A tyrosine set among lysines, arginines and glutamates marks the helical site on the target, a DUF4268 domain-containing protein from a Clostridiaceae bacterium. The binder is a 76-residue minibinder that presents two helices to this site. All structures and binding effects here come from computation rather than measurement.

Target sequence: MAQARDIENYEKAYLDRKKDFALMRKNRRKVMSMYLGGILIECLLKTIIIKKNKIQKTVTVFEKSRRVAYWYNDENYKKLQSVKKPKKSDYKRLNNGFNPEHNLILALKQINEFYENITEEGIKRLEMLNRPINNQSFTSLRYTYDDEIPDEVYRQWEENFTYFINFFHKMRKNLIF

Starting design and first lead: MTPEEREKFRRSDIQNKHEEIDYYKEQIRKVAKSGLSESDKAAKAEMLKDAIKFNEAEIKDLEEEIEEARRRRRRR

The predicted pose of the binder on its target:
Amino acid sequence: MAQARDIENYEKAYLDRKKDFALMRKNRRKVMSMYLGGILIECLLKTIIIKKNKIQKTVTVFEKSRRVAYWYNDENYKKLQSVKKPKKSDYKRLNNGFNPEHNLILALKQINEFYENITEEGIKRLEMLNRPINNQSFTSLRYTYDDEIPDEVYRQWEENFTYFINFFHKMRKNLIF
Amino acid sequence: MTPEEREKFRRSDIQNKHEEIDYYKEQIRKVAKSGLSESDKAAKAEMLKDAIKFNEAEIKDLEEEIEEARRRRRRR
């Protein structure tokens, strides 16, 4: 018997990480600011995806085949890989509630209300938050150094971050769950 | 970034923090009417109140940065 994994509390993680983020910003710690800023956006978007799709945090084995597998793809992928002729519903199941991991663009796309209302400029700015250095995930910043981040790059990141947070708050006010 | 552009950026950041405060106040009201235990209600409300206080302190810091930048421009 396997129990589905517990889903992280991204809302609480966001509140904790804000404090770390603010400290890094005040001390102009460029790498950690950009990394934690990406984590903050990730937590905000995942909180919406979970609430919107009513994804349960824990599940017994009995509930495993219904909902919580949508967040982690372990069981859904195993099921699909064993199907010789997958139906359209099998693919739809893999796409719904699917954990976007650290892909901020994928996370945004899972929230119709956000994706339908964001401009092309807004997408471009989120892409720069998602892959800020050398087209690599913002999580790769964990292995970089402040003196390798040009001040102009950091300034652009600050503008993109503030822009997206403004967009997020505007859109969240209009959400109906 | 010009001094005027930097002030506009800081004011945009302040507005974002005010929007978060409004959201947290709404969440506190929802927690009060929820089906959670009284212990869980208190814990969640306290977490949200701490988040409000944190944002209020951040706003205060940003407002001081704006005033300090204005003072520097007047001295030049």

## Round 1: E20Y

The E20Y substitution is predicted to hurt binding severely. On the binder's first helix, E20 hydrogen-bonds to target Y14, forms a salt bridge with target K18 and rests against target H169. The variant cannot be placed reliably, plausibly because a bulky, neutral ring cannot reproduce the carboxylate's interactions.

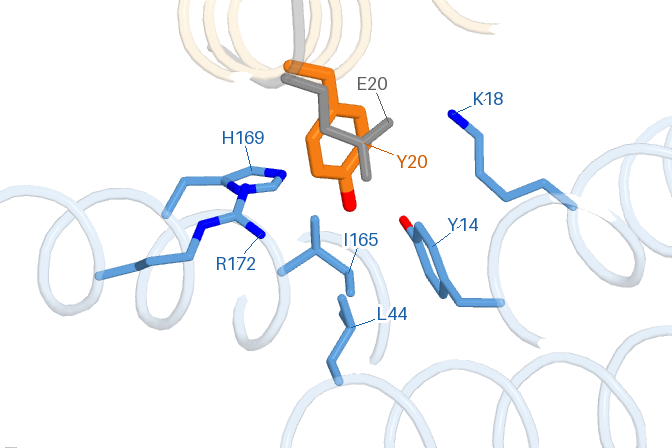
E20Y overlaid on the lead's pose, with the old side chain gray, the new one orange and target residues including Y14, K18 and H169 blue. The close-ups each come from a single predicted structure, whose polar contacts are dashed; only those that persist from model to model count as bonds in the text.

## Round 2: N16I

Predicted binding after N16I is much weaker. N16, on the first helix, hydrogen-bonds to the backbone of target T162 and nestles against target I165, N166 and H169. Isoleucine's branched, nonpolar side chain cannot make that bond, which may be why no dependable complex emerges.

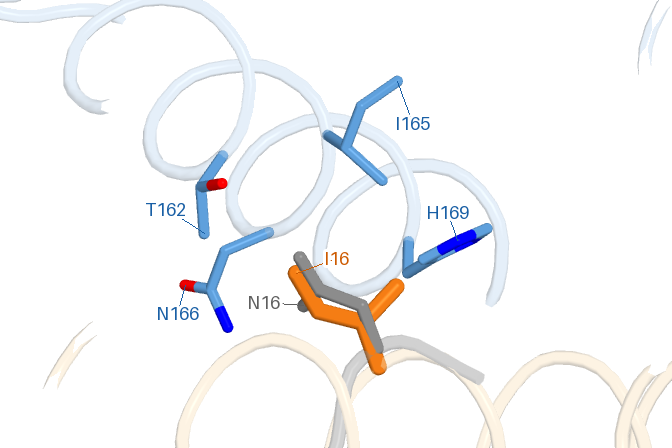
N16I overlaid on the lead's pose beside target T162, I165, N166 and H169.

## Round 3: N16H

Versus the current lead, N16H is predicted to bind worse. Histidine still touches target I165 and H169 but loses the T162 backbone bond and the N166 contact. Salt bridges from binder E19 to target K173 and binder E58 to target K26 also disappear. Polarity alone seems insufficient without asparagine's shape.

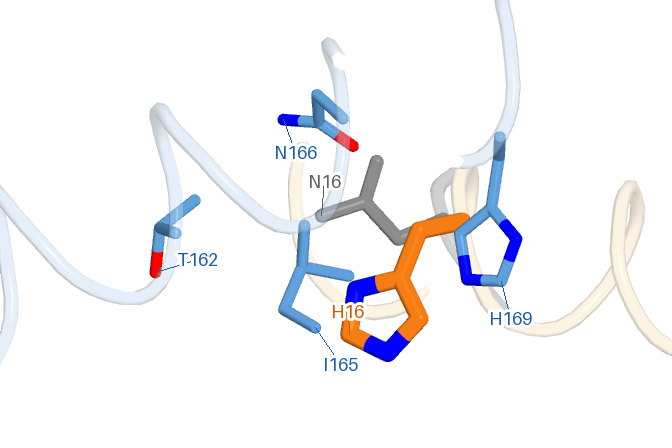
N16H beside target T162, I165, N166 and H169.

## Round 4: M1D/N16S

Introducing M1D/N16S brings a decline in predicted binding. In the binder's terminal loop, M1 lies against target R155 and E159; aspartate keeps the former contact but puts a like charge near the latter. The shorter S16 loses the bond to target T162 and only grazes its other neighbours. Binder E58 switches from target K26 to K18, which binder F54 no longer touches. Either substitution could be responsible.

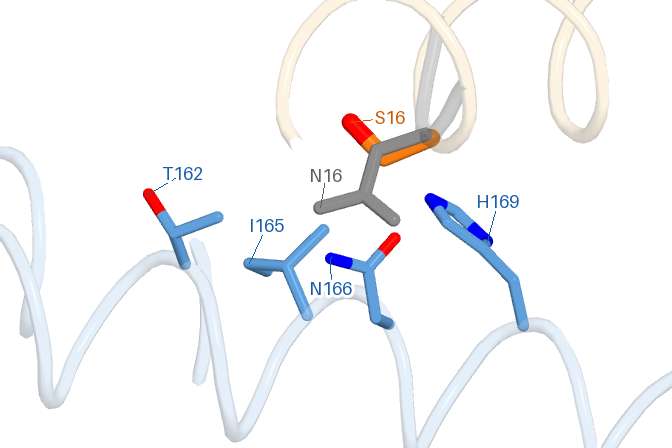
N16S beside target T162, I165, N166 and H169.

## Round 5: Y23F/D61R

Y23F/D61R is expected to leave binding about as it is. On the first helix, F23 leans on target R172 just as tyrosine does. On the second, R61 gives up aspartate's salt bridge to target K26 and finds no stable partner. Neither the hydroxyl nor that bridge appears essential, and the lead is unchanged.

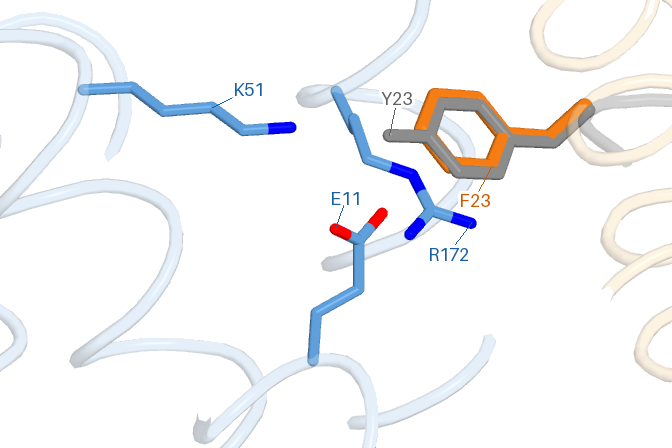
Y23F near target E11, K51 and R172.

## Round 6: Y23F

Y23F alone is roughly neutral for predicted binding. The contact with target R172 persists, suggesting that it relies on the ring rather than the hydroxyl. Elsewhere, binder F9 reaches target E159, and binder E58 loses its bridge to target K26.

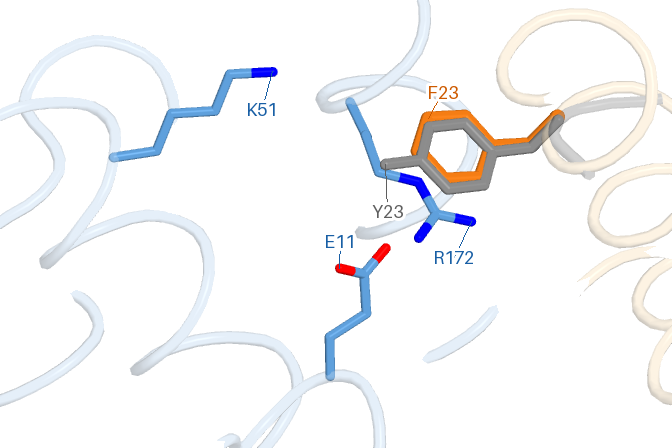
Y23F with target E11, K51 and R172.

## Round 7: Y23V/F54Y

Modelled binding after Y23V/F54Y is far weaker. Valine removes the ring facing target R172, while tyrosine adds a hydroxyl where F54, on the second helix, fits against target K18, K19 and A22. Lost contact or crowding could explain the result, but the variant has no trustworthy placement and the substitutions cannot be separated.

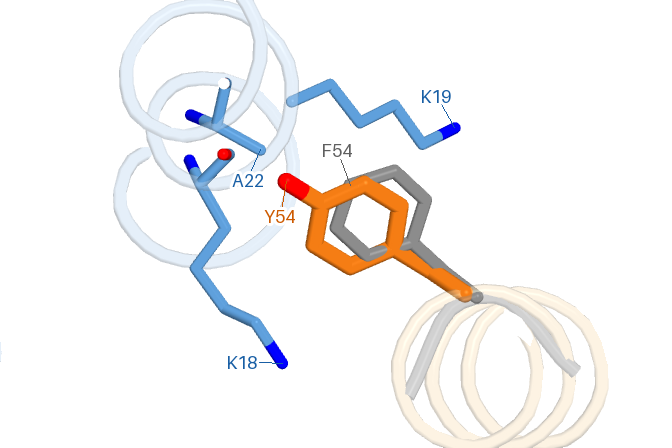
F54Y overlaid on the lead's pose beside target K18, K19 and A22.

## Round 8: D61N

Compared with the current lead, D61N binds about equally well in the model. The neutral amide makes no lasting target contact, and the salt bridges from both binder D61 and E58 to target K26 vanish. These pairs apparently contribute little, as is common for charges exposed to water.

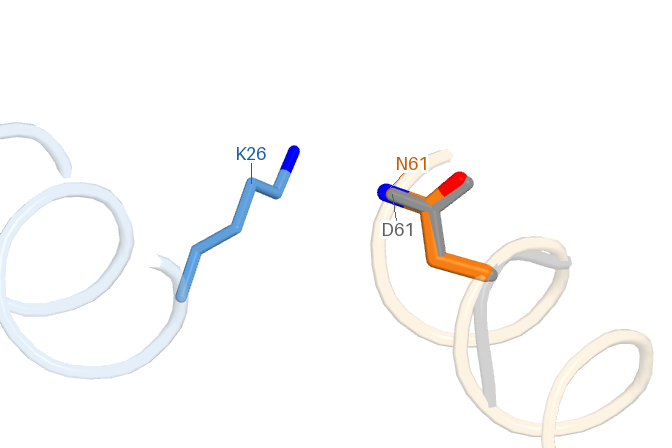
D61N near target K26.

## Round 9: E19M

Introducing E19M yields an improvement in predicted binding. On the first helix, E19 touches target H169 and pairs with target K173. Methionine gives up the salt bridge but lies against both N166 and H169 of the target. A flexible, nonpolar chain may cover this surface at a lower cost in shed water than a carboxylate. This variant becomes the current lead.

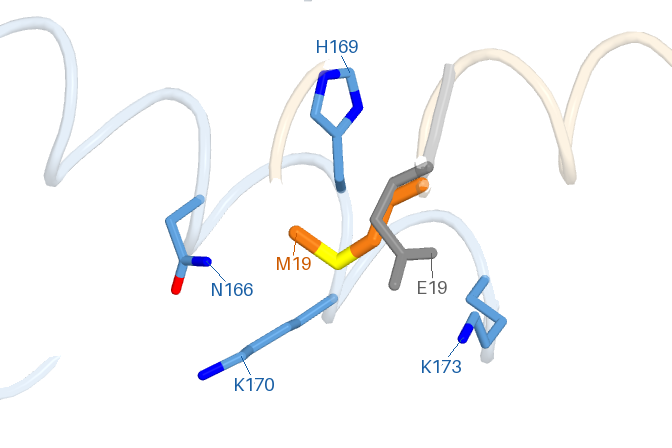
E19M beside target N166, H169, K170 and K173.

## Round 10: F9L/D13Q

F9L/D13Q is expected to improve binding. On the first helix, L9 keeps phenylalanine's contacts with target E158 and T162 and adds E159. Where D13 only brushes target T162, the longer, neutral Q13 settles against it and forms a hydrogen bond.

Binder R10 gains a salt bridge to target E158, though it also nears the positive target R25. Binder M19 shifts from target N166 to K170, and binder Y24 and M47 lose touch with target L15 and K12, respectively. A closer fit around T162 may explain the gain, but neither substitution can be credited alone. Both join E19M in the current lead.

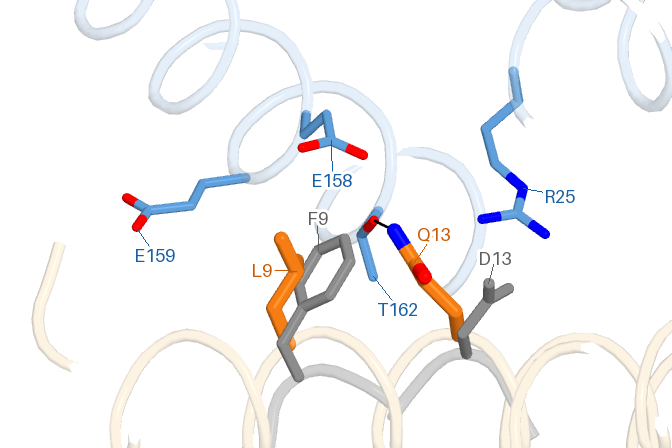
F9L/D13Q with target R25, E158, E159 and T162.

## Round 11: L9M/Q27K

The L9M/Q27K pair is about neutral for computed binding. M9 keeps target E158 and E159 but loses T162. Farther along the first helix, Q27 scarcely reaches target K51, whereas lysine pairs with target E11 and brings a like charge close to K51. Gains and losses may cancel, and neither substitution is kept.

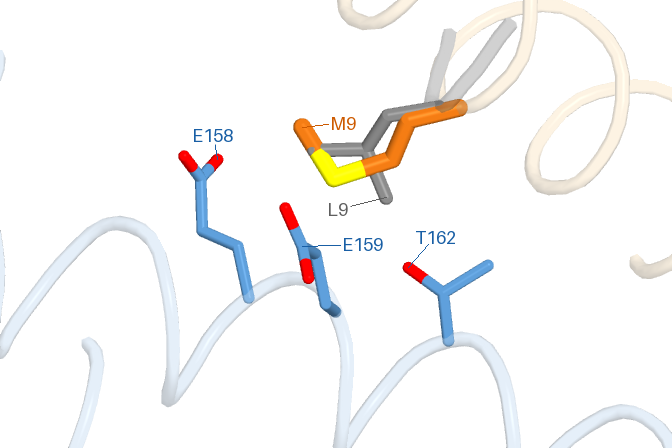
L9M beside target E158, E159 and T162.

## Round 12: E20R

Predicted binding after E20R is much weaker, with no reliable bound arrangement. Arginine removes the carboxylate linking target Y14 and K18, and its long, positive side chain would probably repel that lysine.

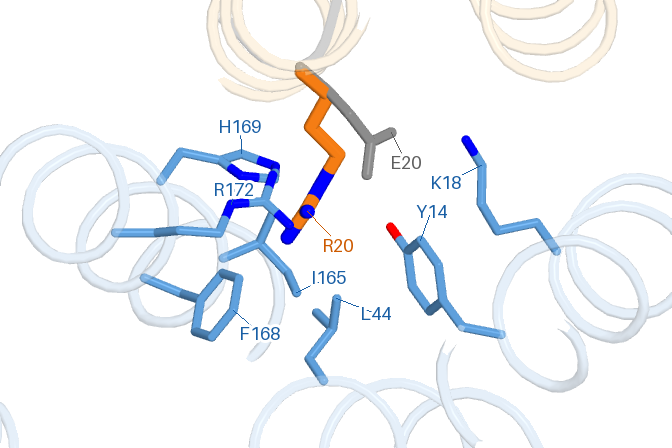
E20R overlaid on the lead's pose among target residues including Y14, K18, H169 and R172.

## Round 13: D61Q

Versus the current lead, D61Q is predicted to bind about equally well. Glutamine stays against target K26 without aspartate's salt bridge, again suggesting that charge matters little here. The lead retains D61.

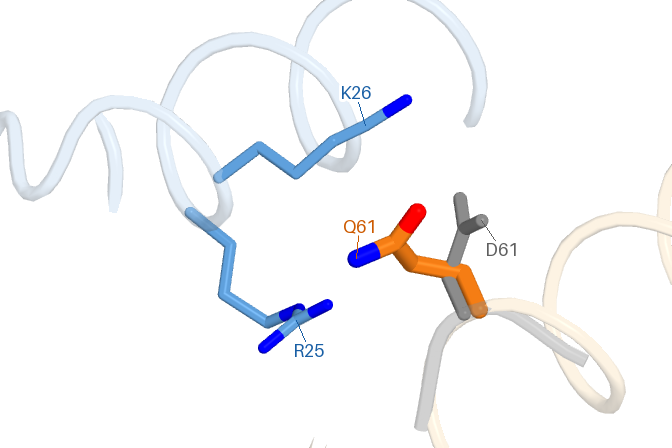
D61Q near target R25 and K26.

## Round 14: R10E/E20L

Introducing R10E/E20L produces a steep decline in predicted binding. R10E removes a positive charge near target R25 but replaces the partner of target E158 with another acid. Leucine at binder position 20 can neither hydrogen-bond to target Y14 nor pair with K18. The variant's placement is uncertain; E20L could suffice, given rounds 1 and 12, but R10E may contribute.

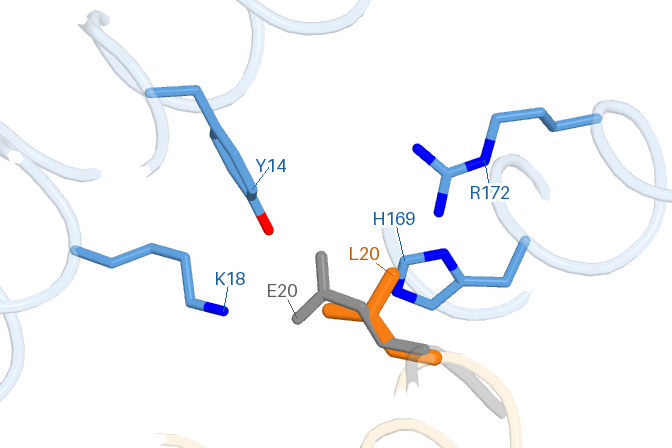
E20L overlaid on the lead's pose beside target Y14, K18, H169 and R172.

## Round 15: K44R

K44R is expected to leave binding essentially unchanged. Both side chains form a salt bridge from the second helix to target E11, so either positive group seems adequate. Binder E58 also gains contact with target A22, without evident benefit. The lead retains K44.

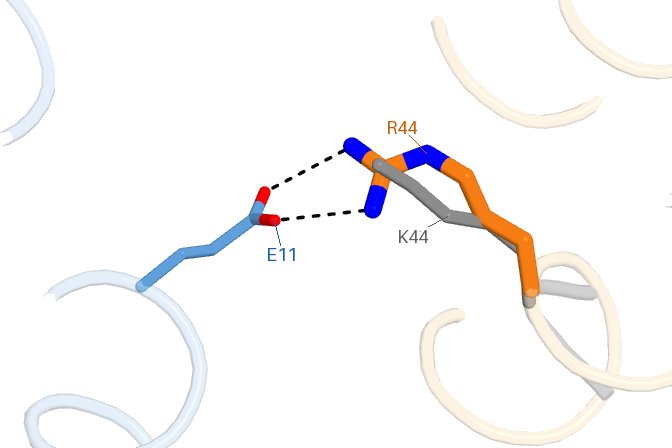
K44R beside target E11.

## Round 16: E20Q

The E20Q substitution sharply hurts predicted binding. Glutamine nearly matches glutamate in size and can still hydrogen-bond, yet the model finds no convincing complex. Together with the other replacements here, this points to a need for the negative charge beside target K18 and Y14.

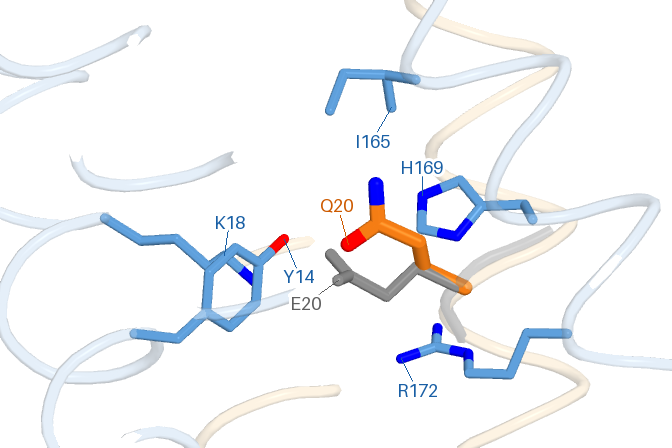
E20Q overlaid on the lead's pose beside target Y14, K18, I165, H169 and R172.

## The final design

The best design overall carries F9L/D13Q/E19M. It is predicted to bind far better than the start, with a confidently modelled interface.

Final sequence: MTPEEREKLRRSQIQNKHMEIDYYKEQIRKVAKSGLSESDKAAKAEMLKDAIKFNEAEIKDLEEEIEEARRRRRRR

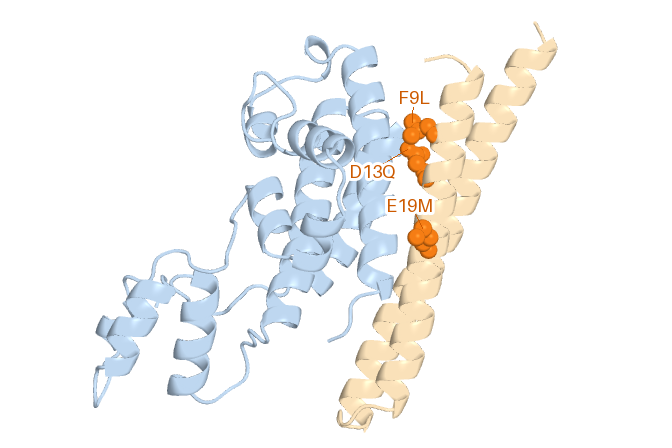
The final complex, with the target pale blue, the binder pale orange and the F9L/D13Q/E19M side chains as orange spheres.

## What the target wants

The predictions favor two polar anchors on the binder's first helix: glutamate at position 20, engaging target Y14 and K18, and asparagine at 16, bonded to the backbone of target T162. Around them, they favor methionine at 19 against target H169 and K170, and leucine at 9 together with glutamine at 13 around T162.

Either tyrosine or phenylalanine serves at binder position 23 against target R172, and either lysine or arginine at 44 opposite target E11. Binder M47, A51 and F54 provide nonpolar contact along the target helix from L15 to A22, though their individual importance is untested. Binder position 61 tolerates acidic, amide and basic side chains.

The predictions disfavor removing or reversing the charge at binder position 20, replacing N16 with a side chain that misses its backbone bond, and combining valine at 23 with tyrosine at 54.